# Editing a nanobody against a Granulosicoccus DUF427 domain-containing protein

Target sequence: MTIRMRESYRVIVADRYLSTRFIDDVVEVLWGNHVVIETDYALRLLEGDRTPVTYVPINEITGATLQVSDTAYNCRWKGAARYYDVHLSNGEVVLDGAWAYPEAPDELALLRKQIAFDTEQFSEIFTSKRGGVNEQIG

Starting nanobody (VHH): EVQLVESGGGLVQPGGSLRLSCAASDYTFSSYVMGWYRQAPGKGREFVAAITTSGNTRYADSVKGRFTISRDNSKNTVYLQMNSLRAEDTAVYYCAARDFDSSGYYYWGQGTQVTVSS

This is the structural model for those sequences.
């Protein structure tokens, strides 16, 4: 049985301050006008002074399929990244368009089933469940 | 900590060419998305080009077909080959780097001046 956790965590991993927080909004990730995922279970990673990164549940992707790429990246604090080419259902392919941390350390275990999309290529829309105000970040 | 040093700027006539270089000080260079940005006097900083860790490239529409970004991971260096230069290309050019798992560029060089004037 999979339980959807919604607790926020704030940790120091080695010499970097990291924190995860679930977003209450519905989050859409898009390629142009093509919706890749719509979810109410998005996670925001804050990492030192860096711009927060949105992670979404990998098992809720509906507008694309993922192919693991040869690209390697090893984060000192989050562990080995897994990069993906994003194959949109309209036939387009975004090389190295997304990444995940399936082996994130226990302090960051919430990342293990989540994926982030490259916001230089994809856009993100946040929709409030209260008040109906749409906001676009990215 | 990443330090980025640009070189290769200068004065050039319209239609001329320049090649910018950006040397990085970090052993993890191959893990960065590298980019070039530029800022003309009185204007905001604008995107010029980016190259991913796997070599995929993107360009601003204003430079497509004239500029080429490339990288040499063995030398920790990114290049911007600028051909068919125009007066409107005059700017300070900045090298930038970001981790592949980030949504923004965190490392910037001090810039190199490119002036296109007859």

The site on this DUF427 protein combined strands carrying aromatic residues (Y73, Y83, W99) with loops carrying basic (R50, K78) and acidic (D96, D118, E120) ones. The starting nanobody met it mostly through CDR3. Numbering runs sequentially along each chain, without an antibody scheme.

Every structure and outcome here was computed, and none was measured at the bench. Each design was made by editing the best nanobody so far, called the baseline.

## 1. Positions 58 and 103

R to Y at position 58, together with S to T at position 103, was predicted to be strongly deleterious. In the baseline, binder R58 in CDR2 rested against target Q121, while S103 in CDR3 only grazed target T51, P52, V53 and T119. The variant could not be placed reliably, and neither edit could be blamed alone. Both were dropped.

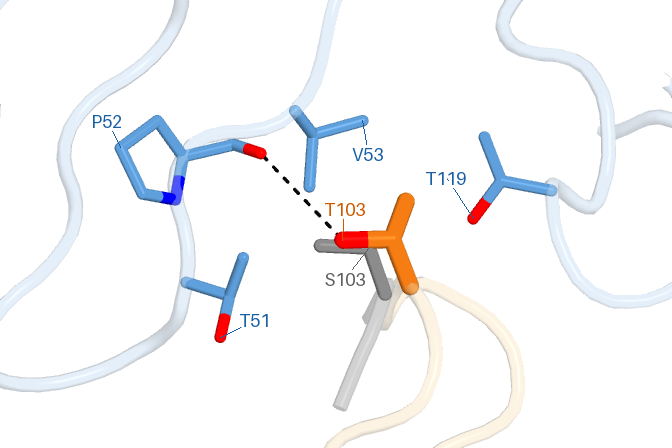
S to T at position 103, with the old side chain in gray, the new one in orange and target T51, P52, V53 and T119 in blue. Each close-up shows one of several predicted models, with close polar atoms joined by dashes; the text follows the consensus of the predictions, so the two can differ.

## 2. Position 105

Y to Q at position 105 was also predicted to be highly deleterious. This CDR3 tyrosine had lain against target E120. Glutamine can hydrogen bond but lacks the broad ring, so lost packing is a plausible cause, although there was no dependable pose to check. The tyrosine stayed.

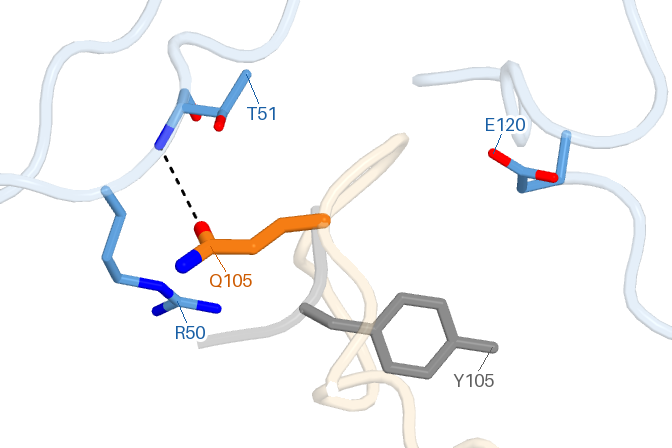
Y to Q at position 105, shown with target R50, T51 and E120.

## 3. Positions 56 and 106

This design paired N to D at position 56 with Y to F at position 106, and the prediction was sharply deleterious. Binder N56 in CDR2 had touched target L95. Binder Y106 in CDR3 had leaned on target R50 and hydrogen bonded to the backbone of target T51.

The edits put a charge beside a leucine and removed a hydroxyl. Either might have hurt, but no trustworthy complex emerged, and the baseline stood.

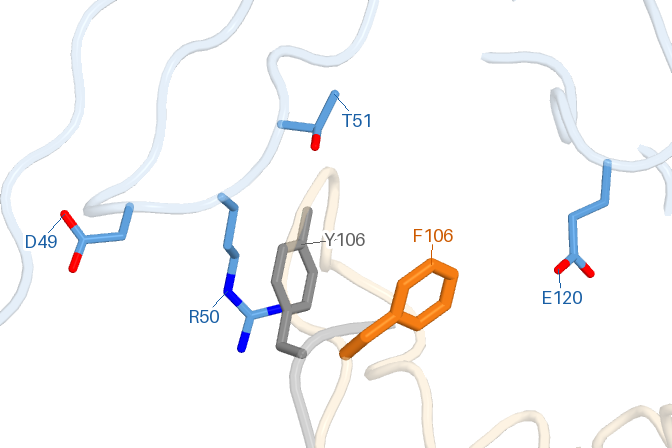
Y to F at position 106, overlaid on the baseline pose with target D49, R50, T51 and E120.

## 4. Positions 58 and 103 again

R to Y at position 58 returned, now with S to G at position 103, and the pair was predicted to be strongly deleterious. With no reliable pose, the fate of the old contacts around target Q121 and T119 was unclear. As in design 1, both positions changed, so the cause could have been the new tyrosine, the missing serine or their combination. Neither edit was kept.

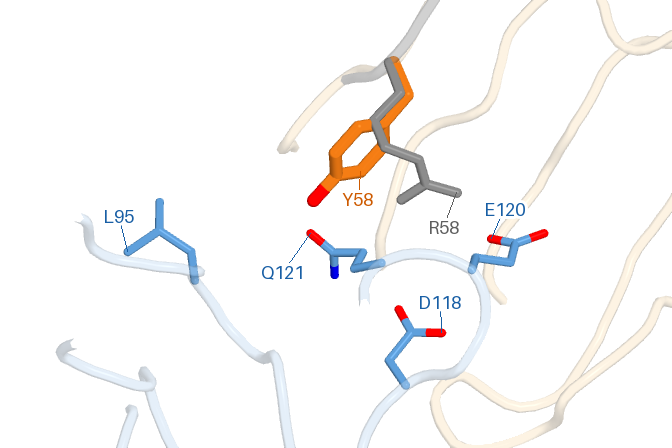
R to Y at position 58, overlaid on the baseline pose with target L95, D118, E120 and Q121.

## 5. Position 101

For D to E at position 101, the predicted effect was severely deleterious. Binder D101 in CDR3 had formed a salt bridge with target K78, hydrogen bonded to target Y101 and Y83, and nestled against target Y73 and W99, with the target's acidic E47 close by.

Glutamate keeps the charge but reaches one methylene farther, which suggests that fit mattered here as well as charge. The variant had no convincing pose and was discarded.

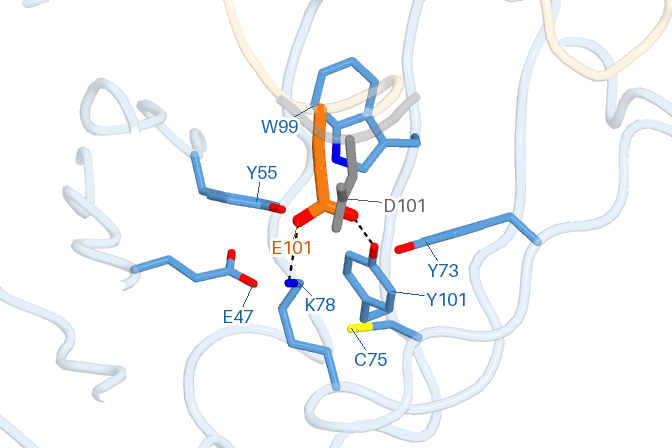
D to E at position 101 among target E47, Y73, K78, W99 and Y101.

## 6. Positions 104 and 106

G to H at position 104 plus Y to T at position 106 was predicted to be beneficial, and this became the baseline. Binder G104 had made no lasting contact, whereas the histidine lay against target T51. Binder T106 gave up the tyrosine's contacts with target R50 and T51.

The pose also shifted. Binder T53 reached target Y73, binder F100 traded target T71 and D96 for A81, and binder S103 gained a hydrogen bond to target D118. Binder D101 lost its packing against target Y73. The benefit may have come from this reseating, and it cannot be assigned to either edit alone.

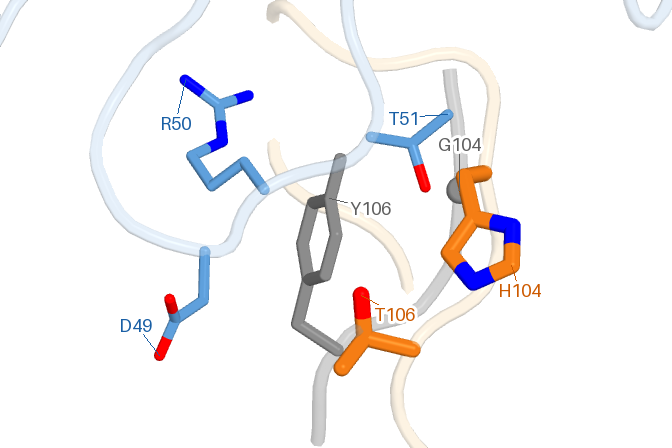
G to H at position 104 and Y to T at position 106, beside target D49, R50 and T51.

## 7. Positions 98 and 100

Combining R to H at position 98 with F to D at position 100 gave a strongly deleterious prediction. In CDR3, R98 had formed salt bridges with target D118 and E120, while F100 had sat against target Y73, C75, A81 and Y83.

Histidine is shorter than arginine and mostly uncharged, and aspartate is a poor match for a largely nonpolar patch. Both were plausible liabilities, though the variant could not be positioned with confidence. The baseline was retained.

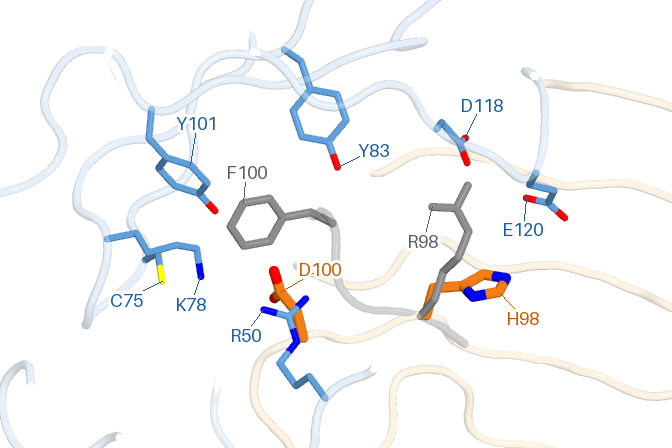
R to H at position 98 and F to D at position 100, overlaid on the baseline pose with target C75, Y83, D118 and E120.

## 8. Positions 30 and 101

S to W at position 30 and D to W at position 101 were together predicted to be highly deleterious. Binder S30 in CDR1 had only brushed target Y73, but binder D101 by now paired with both R50 and K78 on the target. Replacing that small acid with a bulky neutral ring seems the likelier problem, although the edits were not separated and no firm pose resulted. Both were dropped.

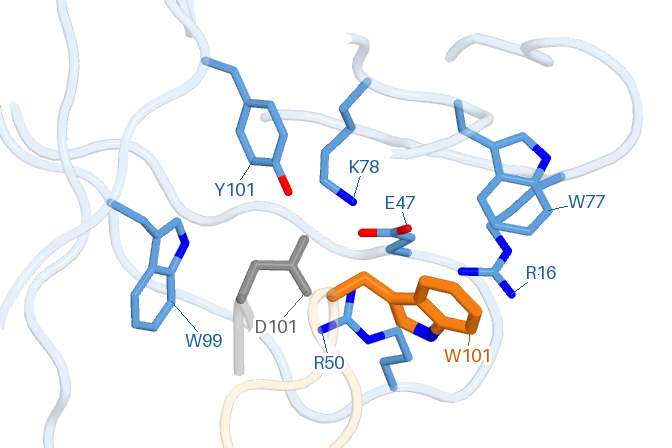
D to W at position 101, overlaid on the baseline pose with target E47, R50, K78, W99 and Y101.

## 9. Position 53

T to I at position 53 was predicted to be beneficial and was carried forward. This CDR2 threonine had touched and hydrogen bonded to target Y73, and the isoleucine settled against target T71 instead. Both side chains branch at the beta carbon, but isoleucine is larger and nonpolar. Its packing apparently more than repaid the lost hydrogen bond.

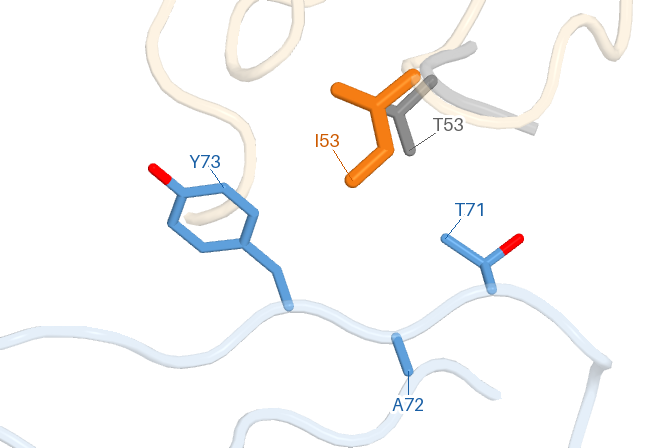
T to I at position 53, next to target T71, A72 and Y73.

## 10. Positions 54 and 103

Next came S to T at position 54 with S to R at position 103, a pair predicted to be severely deleterious. Binder S54 in CDR2 had hydrogen bonded to target T71 and D96. Binder S103 had done so with target D118 and with both the side chain and backbone of target T119.

Arginine might seem attractive near an aspartate, but it was probably too long for this close polar network. That remains a guess, given the second edit and the lack of a credible pose. The baseline did not change.

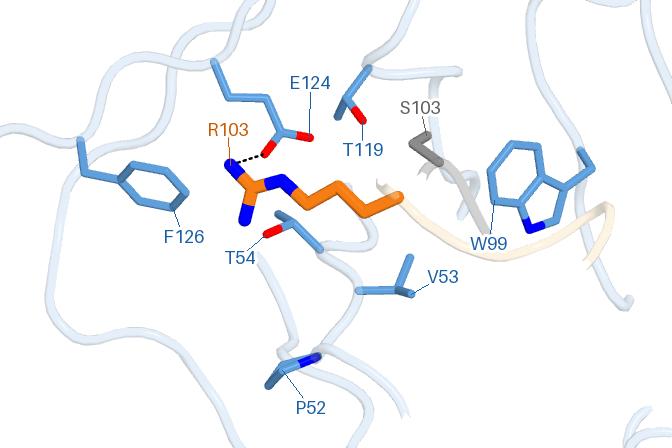
S to R at position 103, with target P52, V53, W99 and T119.

## 11. Positions 102 and 103

S to N at position 102 with S to T at position 103 was predicted to be deleterious, though less so than the previous design. Binder S102 had skimmed target R50 and W99, while the asparagine pressed against target R50 and V53 and hydrogen bonded to the target T51 backbone.

Binder T103 touched target W99, D118 and T119 and kept a hydrogen bond to T119, but lost the serine's bonds to D118 and the T119 backbone. The added packing may not have made up for those bonds. Neither edit was adopted.

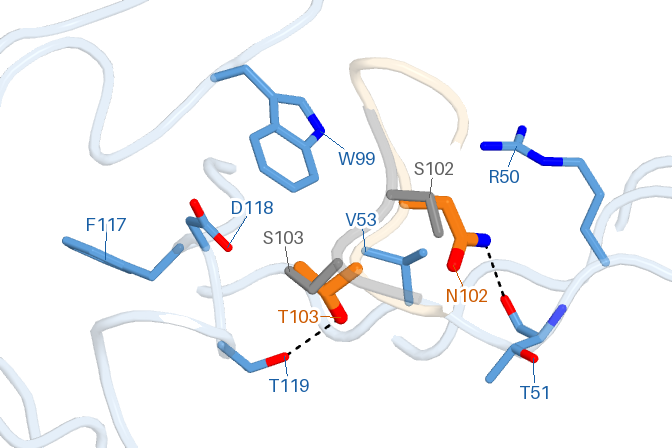
S to N at position 102 and S to T at position 103, with target R50, T51, V53, W99, D118 and T119.

## 12. Position 98

On its own, R to A at position 98 was predicted to be strongly deleterious. Alanine made no stable contact, so the salt bridges to target D118 and E120 disappeared. Binder R58 also lost its packing and salt bridge with target E120, and binder Y105 lost its hydrogen bond to that residue. R98 thus appeared to steady a wider network around the acidic loop, and it was kept.

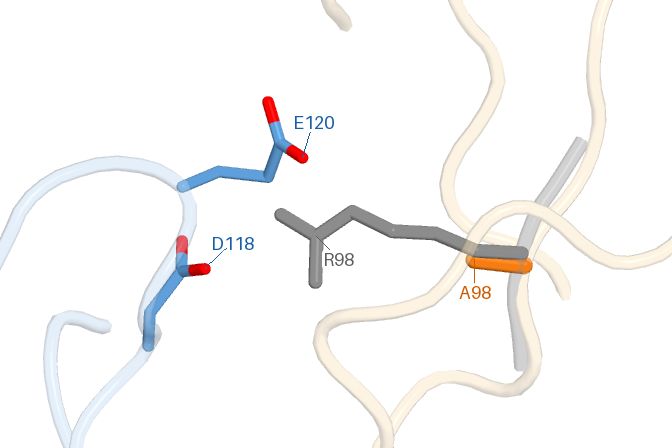
R to A at position 98, opposite target D118 and E120.

## 13. Positions 53 and 102

With I to L at position 53 and S to K at position 102, the prediction was again highly deleterious. The leucine contacted target Y73 in place of T71. The lysine formed a salt bridge with target E47 and touched target R50 and V53, but also came close to the target's positive K78.

Binder T52 gained a hydrogen bond to target D96, yet binder D101 lost its bonds to target R50, and binder R98 lost its salt bridge to target E120. The new charge may have upset existing pairings, though the leucine could have contributed. Both edits were discarded.

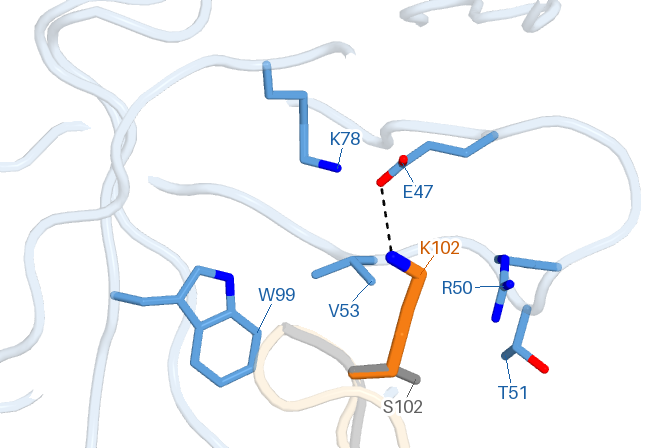
S to K at position 102 among target E47, R50, V53 and K78.

## 14. Positions 54 and 58

S to G at position 54 combined with R to Y at position 58 was predicted to be beneficial, giving a new baseline. Glycine surrendered the serine's hydrogen bonds to target T71 and D96. Tyrosine kept the packing against target E120 and Q121 and replaced the E120 salt bridge with hydrogen bonds to target D118 and E120.

Elsewhere, binder framework residue F47 came against target E120, and binder T52 packed and hydrogen bonded with target D96. The credit belongs to the pair. Since Y58 was acceptable here, losing S103 looks the likelier problem in designs 1 and 4, although their baseline was different.

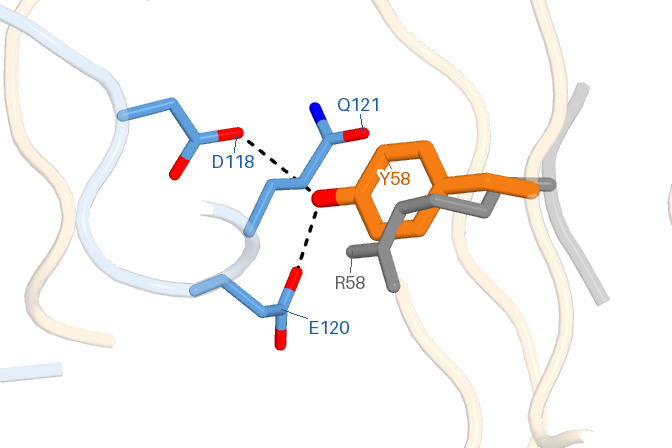
R to Y at position 58, beside target D118, E120 and Q121.

## 15. Positions 58 and 101

Y to Q at position 58 alongside D to L at position 101 was predicted to be strongly deleterious. Glutamine removed the ring that had rested on target E120 and Q121. Leucine resembles aspartate in shape but cannot pair with target R50 and K78 or hydrogen bond to target Y101 through its side chain. Either loss could explain the result, and no reliable pose was available to distinguish them. The edits were dropped.

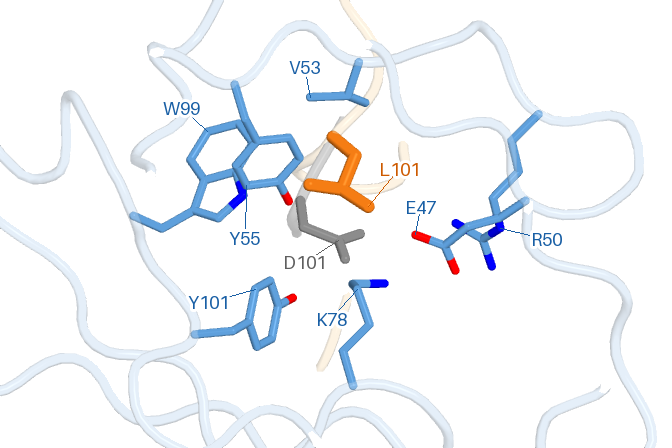
D to L at position 101, with target E47, R50, K78, W99 and Y101.

## The best design and what this target wants

Design 14 was the best overall, predicted to be far better than the start and with a confidently modelled interface. It carried T to I at position 53, S to G at position 54, R to Y at position 58, G to H at position 104 and Y to T at position 106.

Final sequence: EVQLVESGGGLVQPGGSLRLSCAASDYTFSSYVMGWYRQAPGKGREFVAAITIGGNTYYADSVKGRFTISRDNSKNTVYLQMNSLRAEDTAVYYCAARDFDSSHYTYWGQGTQVTVSS

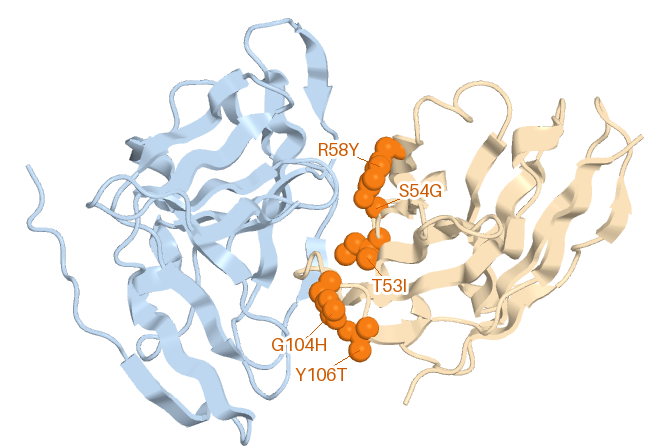
The whole final complex, with the target in pale blue, the binder in pale orange and the side chains that differ from the start as orange spheres.

The predictions favored a CDR3 that matched both charged regions of the target: arginine at binder position 98 for target D118 and E120, and aspartate at position 101 for target R50 and K78. They also favored tyrosine at position 105 against target E120. On the weaker evidence of paired edits, they favored phenylalanine at position 100 on target Y73, A81 and Y83, and serine at position 103 for hydrogen bonds to target D118 and T119.

Around that core, the preferred binder had a nonpolar isoleucine at position 53 against target T71 and Y83. Its Y58 on the target's acidic loop was favored together with G54, and its H104 on target T51 together with T106.

The predictions argued against shortening binder R98, removing the ring of Y105, or replacing D101, even with glutamate. Every design that enlarged binder S102 or replaced S103 also lost ground, even when it made new contacts.